The site on the bacterial toxin HigB-2 posed a problem of mixed chemistry: prolines, leucines and aromatic rings lay among glutamates and arginines, so any binder covering the nonpolar surface also met charges of both signs.

Target sequence: MALYTFIELPPFESLRDELFDDQGYSELQYHLLEHPESGVVIPGTGGCRKLRWSVNGKGKRGGARVIYFLRLAQGHIVMIAAYGKGERDDLPRSWLKRIKEAYEHEQNQKSR

Starting minibinder sequence: SEEEKEAYEKIKEELEKEAEEILEGASDEESDEDVERELEKKFFKILVHPKYSEEILEALFDYREKLIKETLERRRRRRRR

The two are predicted to dock like this:
């Protein structure tokens, strides 16, 4: 089993508890540990992926969208955003790119 | 357009209102990083709605960043007596 660390950015944390209960989030994490490349690459974002996920525990049948990217050399799965199907079909690609770049810039300042 | 300009201003007001609520509700025990994270979470929830054009969202993304910095500076001044 590959060992990955999940890093949650504020846009993911913002709606996480509205979308997932603890068991639902654990199931999402197990899926990504086994299939980290299962999300579809979003063109123009520098490697962000979109995963459609079934939502349990809230009694809703609506799907969730999970945006993440992989830092394989660091063993990280970076959870960028989560939102419901009813919120928006897609986030702007430029937003996702800027969020990812801001995170990577911050990490470069910490790593030398 | 007129409609986009009006929408932009209304969303700015909503972000400003939420920033003030977070600033007023923050305890002295919360770090600047904790407050910043709360601002970012609340702003994303406001901005995720599908009614906004990509150009408006880009401008609001920039404004949001400025607003967060200003809010944290005001909090630092309140904590320094």
């Amino acid at each position: 089993m590959a060992l990955y660390t999940f890093i949650e950015l504020p846009p993911f944390e913002s709606l996480r508890d509205e979308l997932f209960d603890d068991q639902g989030y654990s199931e999402l994490q197990y899926h990504l540990l086994e299939h980290p490349e299962s999300g579809v690459v979003i063109p123009g974002t520098g490697g962000c992926r979109k995963l459609r996920w079934s939502v349990n525990g809230k009694g809703k049948r609506g799907g969730a969208r999970v945006i993440y990217f992989l830092r394989l050399a660091q063993g990280h799965i970076v959870m960028i955003a989560a939102y419901g199907k009813g919120e928006r079909d897609d986030l702007p690609r430029s937003w996702l790119k800027r969020i990812k770049e801001a995170y990577e810039h911050e990490q470069n300042q910490k790593s030398r | 357009s007129e409609e986009e300009k009006e929408a932009y201003e209304k969303i700015k007001e909503e972000l400003e209102k939420e920033a003030e609520e977070i600033l007023e509700g923050a305890s002295d025990e919360e770090s600047d990083e904790d407050v910043e994270r709360e601002l970012e979470k609340k702003f994303f929830k406001i901005l995720v709605h599908p009614k906004y054009s990509e150009e408006i969202l880009e401008a609001l993304f920039d404004y949001r960043e400025k607003l967060i910095k200003e809010t944290l500076e005001r909090r630092r001044r309140r904590r320094r007596r």

The 81-residue binder faced the site with its second and third helices and the loop between them. All structures and binding outcomes here came from prediction, and none was measured. Each step mutated the template, the best binder so far, and only improvements were carried forward.

Carrying Phe44Ser, the binder was predicted to attach far less firmly. The helix 2 phenylalanine had rested against target Pro11, Ser14, Leu91 and Trp95, and with serine no reliable complex emerged. A small polar side chain probably could not fill this largely nonpolar patch.

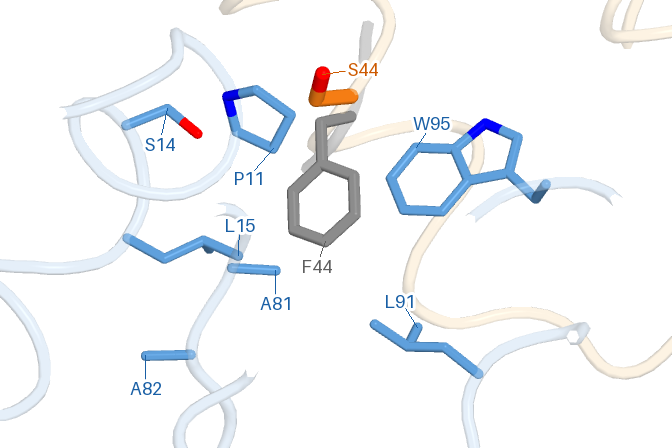
Phe44Ser, with the old side chain gray, the new one orange, and target residues including Pro11, Leu91 and Trp95 blue. Dashes in these pictures mark polar contacts in a single prediction; only those that persist from model to model count as bonds in the text.

Pro50Ala+Tyr52Val seemed to enhance predicted affinity, and the variant became the template. In the loop, Pro50 had leaned on target Glu87, whereas Ala50 made a backbone hydrogen bond to target Arg88. Binder position 52 only grazed that arginine before and after. Removing proline may have let the loop settle differently, though neither mutation was tested alone.

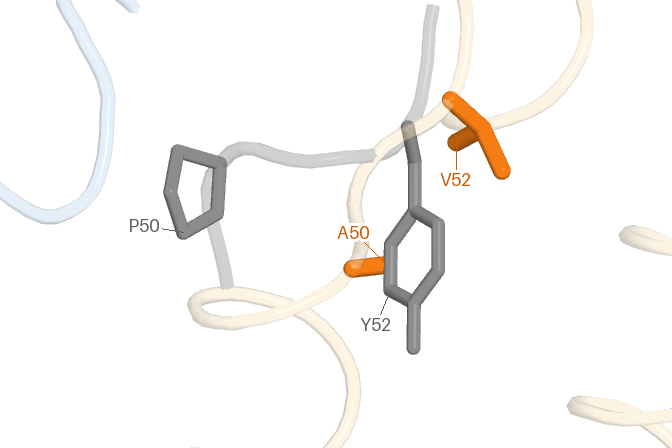
Pro50Ala+Tyr52Val, with the old binder laid onto the new pose.

The Arg37Lys+Glu40Ile+Phe44Leu variant's modelled affinity sank far below the template's. All three helix 2 positions had touched the target, Arg37 and Glu40 around its Pro10 and Phe44 in the nonpolar patch, and the variant could not be placed with confidence. Given the serine result, losing the aromatic ring was a plausible cause.

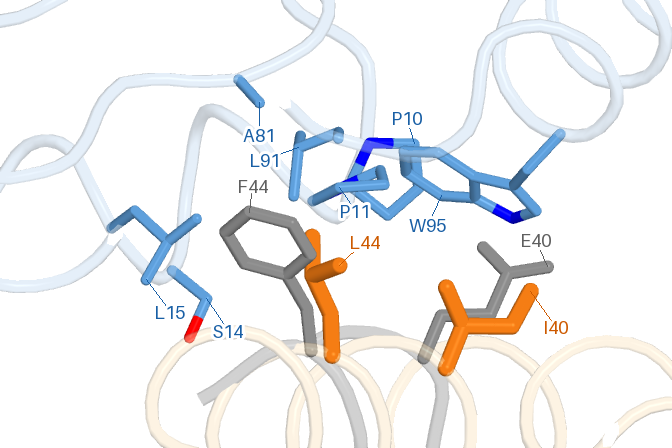
Phe44Leu and Glu40Ile, with target Pro10, Pro11, Leu91 and Trp95.

The model suggested that Glu40Met+Glu65Asp left affinity about where it was, so the template stayed. Methionine on helix 2 still lay against target Pro10, and the shorter acid on helix 3 kept the salt bridge to target Arg98. Each replacement apparently preserved the useful part of its glutamate, the carbon chain at 40 and the charge at 65.

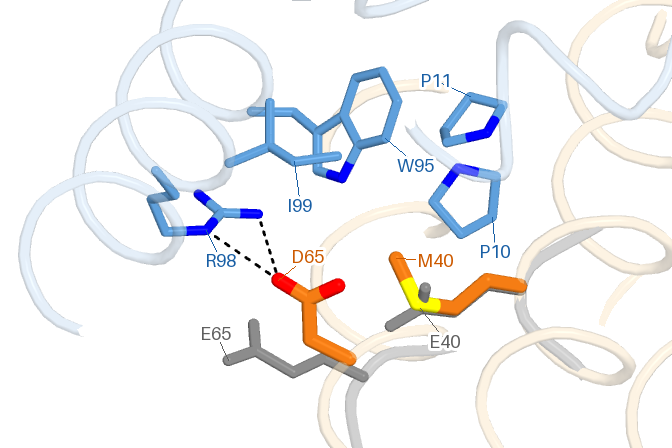
Glu40Met+Glu65Asp, with target Pro10, Trp95 and Arg98.

The Lys41Ser+Leu57Val+Phe61Ser variant looked, in prediction, like a far worse binder than the template. Lys41 on helix 2 had stretched across target Pro10, Glu13 and Ser14. On helix 3, Leu57 had met target Arg88 and Pro92, and Phe61 had covered target Pro92 and Trp95. Shrinking all three left no dependable pose, perhaps because too much contact surface went at once.

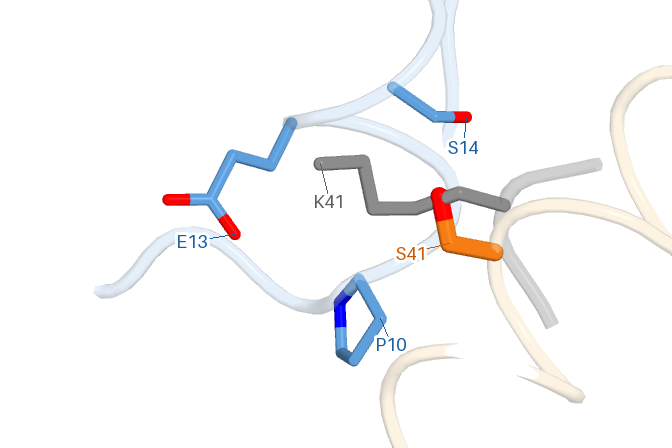
Lys41Ser, with target Pro10, Glu13 and Ser14.

In our computational screen, Arg37Met+Glu40Tyr was predicted to weaken binding greatly. Met37 still reached target Pro10 but lacked arginine's salt bridge to target Glu13 and its hydrogen bond to the target's Glu8 backbone. Tyr40 found no lasting partner, and binder Glu65 lost its bridge to target Arg98. Either the missing charge or the bulky ring could have been responsible.

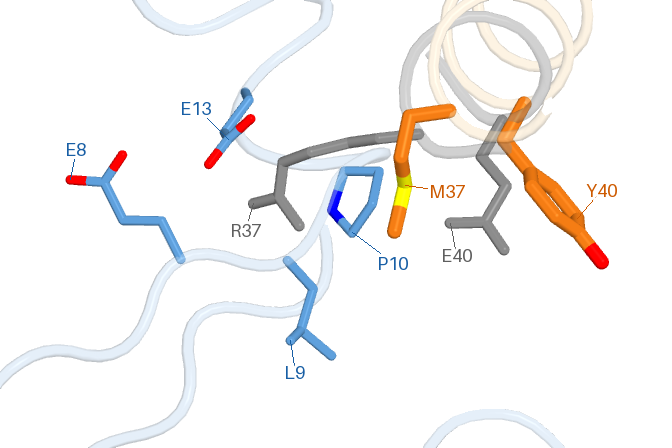
Arg37Met+Glu40Tyr, with target Glu8, Pro10 and Glu13.

Carrying Arg37Lys alone, the binder was expected to attach about as firmly, and the mutation was not kept. Lysine retained the contact with target Pro10 and the bridge to Glu13, so the lost hydrogen bond to target Glu8 appeared dispensable. This also pointed toward Glu40Ile or Phe44Leu as the trouble in the third step.

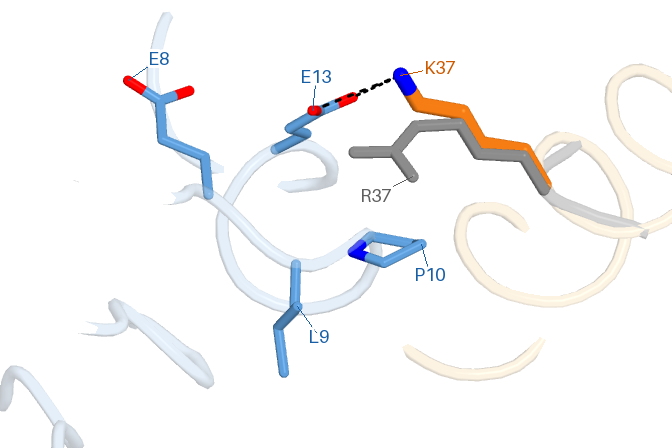
Arg37Lys, with target Glu8, Pro10 and Glu13.

Lys45Thr+Val48Met+Glu65Tyr seemed to diminish computed affinity sharply. Near the end of helix 2, Met48 kept valine's contacts with target Tyr83 and Arg88 and added Leu91, but lost the backbone hydrogen bond to Arg88. Thr45 gave up target Leu15 and the salt bridge to Glu18, while Tyr65 lost the bridge to target Arg98. The polar losses probably outweighed the extra packing.

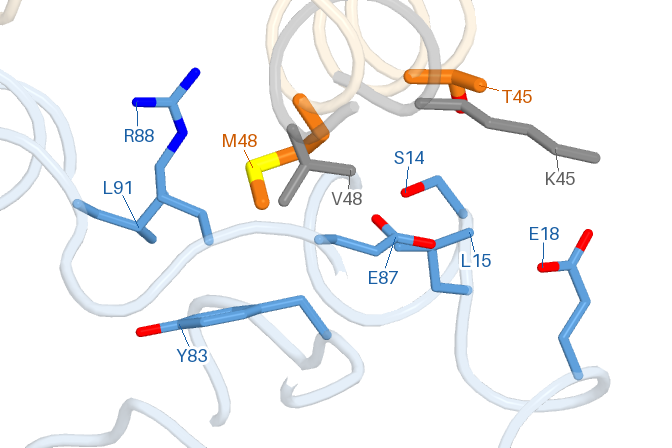
Val48Met and Lys45Thr, with target Leu15, Glu18, Tyr83 and Leu91.

The Ala50Lys variant's predicted affinity stayed roughly level with that of the template, which was retained. Either loop residue hydrogen-bonded to target Arg88 through the backbone, which probably explained why the side chain mattered little.

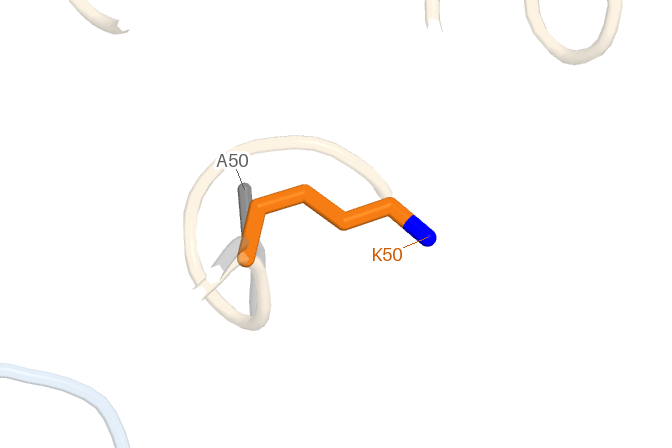
Ala50Lys on the binder.

The model suggested that Glu58Trp+Glu65Trp left affinity much lower than before. On helix 3, position 58 exchanged a hydrogen bond to target Ser94 for packing against Ser94 and Arg98, and Trp65 only brushed the arginine that glutamate had bridged. Aromatic bulk appeared a poor substitute for acids along this polar edge.

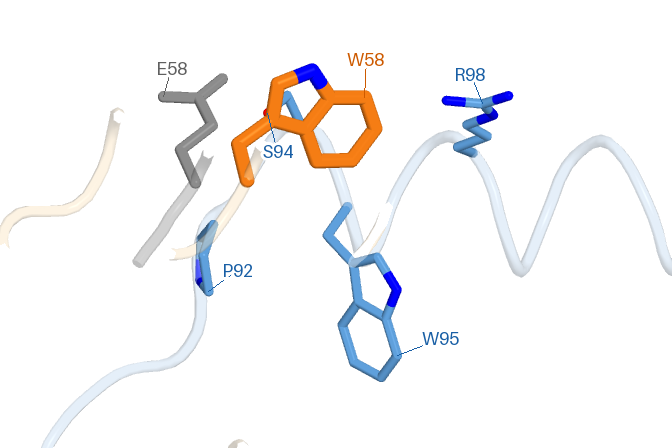
Glu58Trp, with target Pro92, Ser94, Trp95 and Arg98.

The Phe61Tyr variant looked like neither a better nor a worse binder in the model, and was set aside. The ring stayed on target Trp95 while trading target Pro92 for Arg98, suggesting that either aromatic residue could serve.

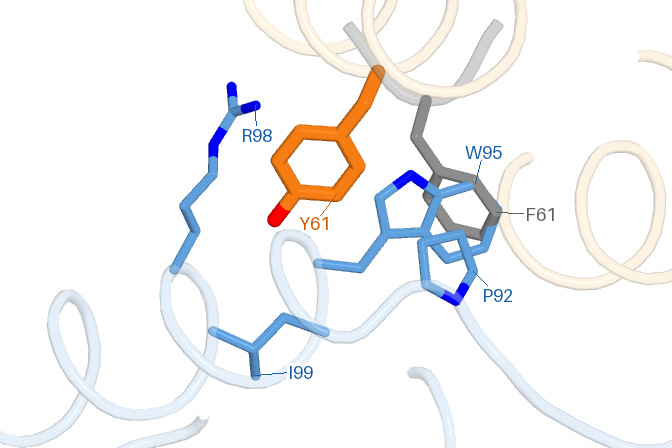
Phe61Tyr, with target Pro92, Trp95, Arg98 and Ile99.

In our screen, Lys41Tyr+Val48Asp was predicted to weaken binding severely. No convincing bound arrangement remained. Lys41 had lain beside target Glu13, and Val48 against target Tyr83 and Arg88. Burying an acid near target Glu87 may have been costly, but tyrosine at binder position 41 could also have fitted badly.

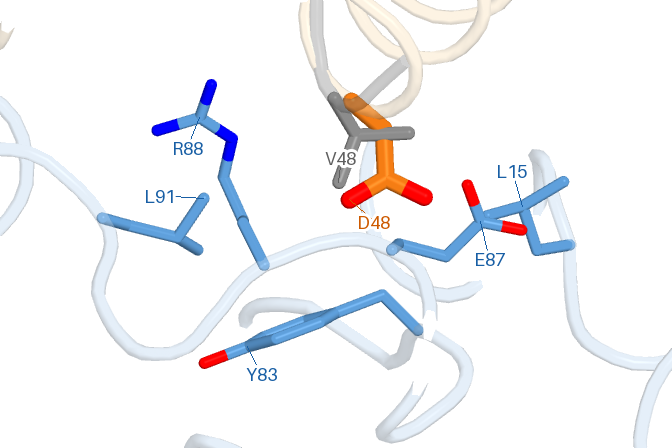
Val48Asp, with the variant laid onto the earlier design's pose beside target Tyr83, Glu87 and Arg88.

Carrying His49Arg, the binder was predicted to attach more firmly, and it became the template. At the end of helix 2, histidine had touched and hydrogen-bonded to target Glu87. Arginine formed salt bridges with both Glu87 and Glu18 of the target, its length and positive charge apparently suiting the gap between these acids.

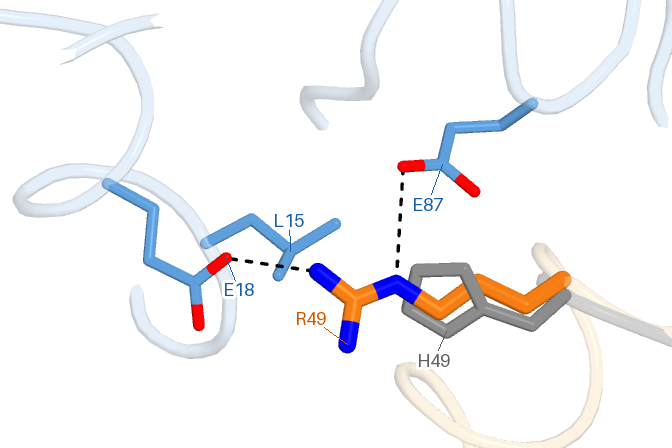
His49Arg, with target Leu15, Glu18 and Glu87.

Glu16Arg seemed to leave modelled affinity intact and was not adopted. This helix 1 position had no persistent contact with the target under either charge.

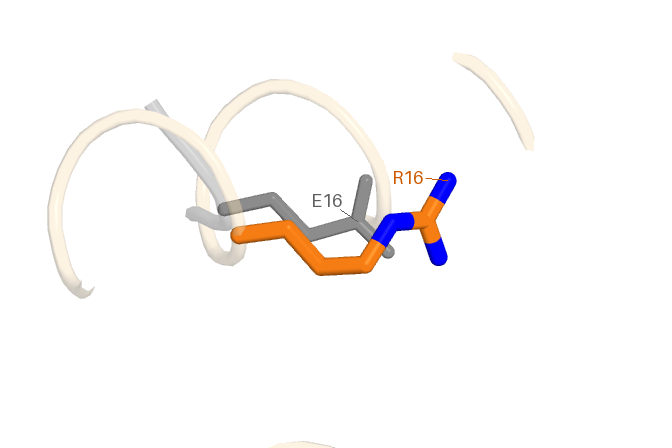
Glu16Arg on the binder.

The Leu57Ala+Arg64Ala+Arg74Lys variant's predicted affinity rose above the template's, and all three helix 3 mutations were kept. Ala57 only skimmed target Arg88 and Pro92, where leucine had packed, Ala64 lost a faint contact with target Trp95, and position 74 remained off the interface. Elsewhere, binder Phe44 regained target Ser14, and binder Lys51 hydrogen-bonded to the backbone of target Gly86. Smaller side chains may have allowed better seating, but no single mutation could be credited.

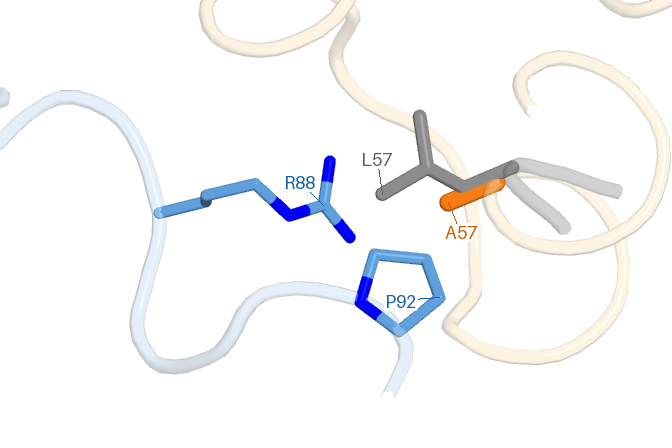
Leu57Ala, with target Arg88 and Pro92.

The model suggested that Ser53Asn+Glu54Ser left affinity far lower than before. These residues, where the loop entered helix 3, lost only glancing contacts with target Arg88, too little to explain the drop. A wider shift was possible: binder Lys51 lost its bond to target Gly86, and binder Glu58 and Phe61 left target Pro92, with the ring now meeting target Arg98 and Ile99.

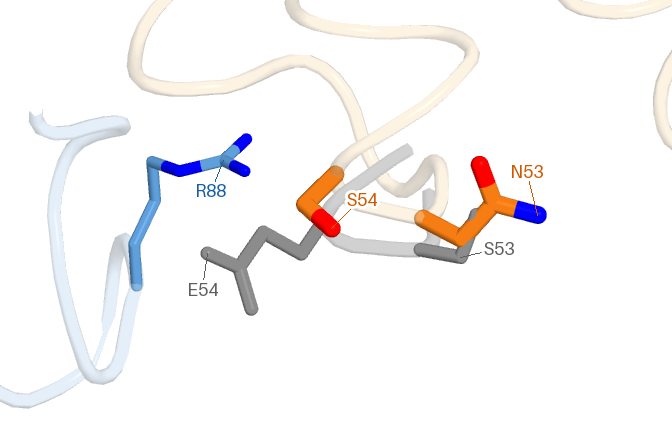
Ser53Asn+Glu54Ser, with target Arg88.

The Asp32Pro+Arg76Lys+Arg77Lys variant looked, by computation, no better or worse than the template, which stayed. Position 32 on helix 2 and positions 76 and 77 on helix 3 did not engage the target before or after.

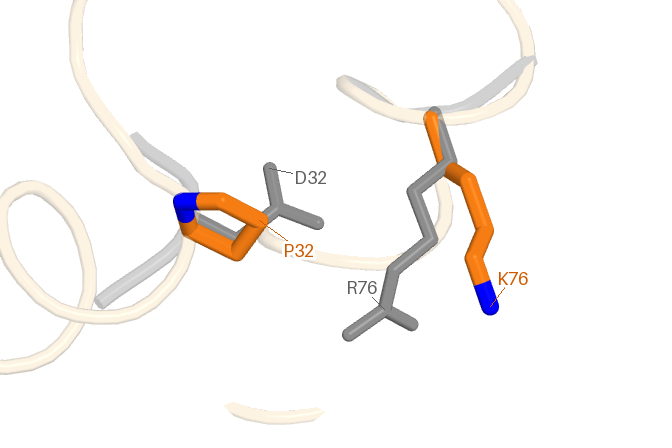
Asp32Pro and Arg76Lys on the binder.

In our screen, Val48Glu+Arg49Lys was predicted to weaken binding greatly. Valine had sat against target Tyr83 and Arg88, and arginine had bridged target Glu18 and Glu87, but the variant had no trustworthy pose. As in the Val48Asp step, an acid at binder position 48 was a suspect, though never isolated, and lysine may also have spanned the target's acids less well.

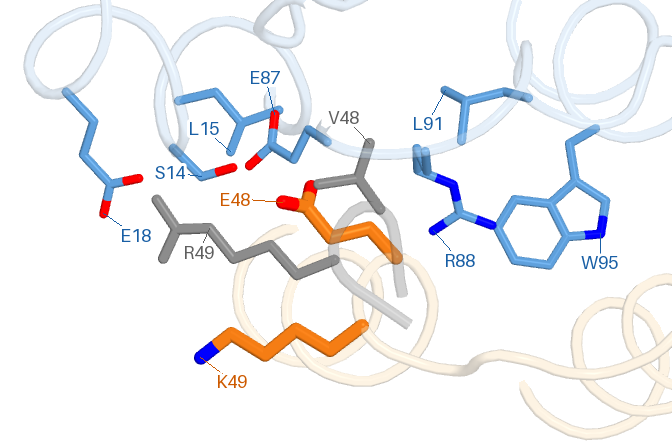
Val48Glu+Arg49Lys, with target Glu18, Glu87, Arg88 and Leu91.

The best design overall carried Pro50Ala+Tyr52Val, His49Arg and Leu57Ala+Arg64Ala+Arg74Lys. It was predicted to bind far better than the start, with a confidently modelled interface.

Final sequence: SEEEKEAYEKIKEELEKEAEEILEGASDEESDEDVERELEKKFFKILVRAKVSEEIAEALFDYAEKLIKETLEKRRRRRRR

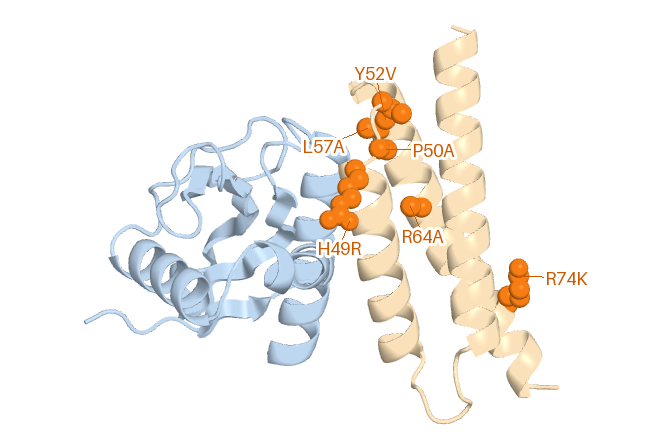
The final complex, with the target pale blue, the binder pale orange, and side chains that differ from the start as orange spheres.

The predictions favored a binder with a nonpolar centre: phenylalanine at 44 against target Pro11, Leu91 and Trp95, an aromatic ring at 61 on the same tryptophan, and valine at 48 against target Tyr83. Around it they favored complementary charges: arginine or lysine at 37 for target Glu13, lysine at 45 for target Glu18, arginine at 49 for target Glu18 and Glu87, and acids at 62 and 65 for target Arg98. The best binder also kept Lys41 and Glu58, had a small residue at 57, and hydrogen-bonded its loop to target Gly86 through Arg88. The predictions argued most directly against replacing binder Phe44 with a small polar residue. On the evidence of combined mutations, they also disfavored acids at 48, trading salt bridges for bulk, and disturbing binder Ser53 and Glu54.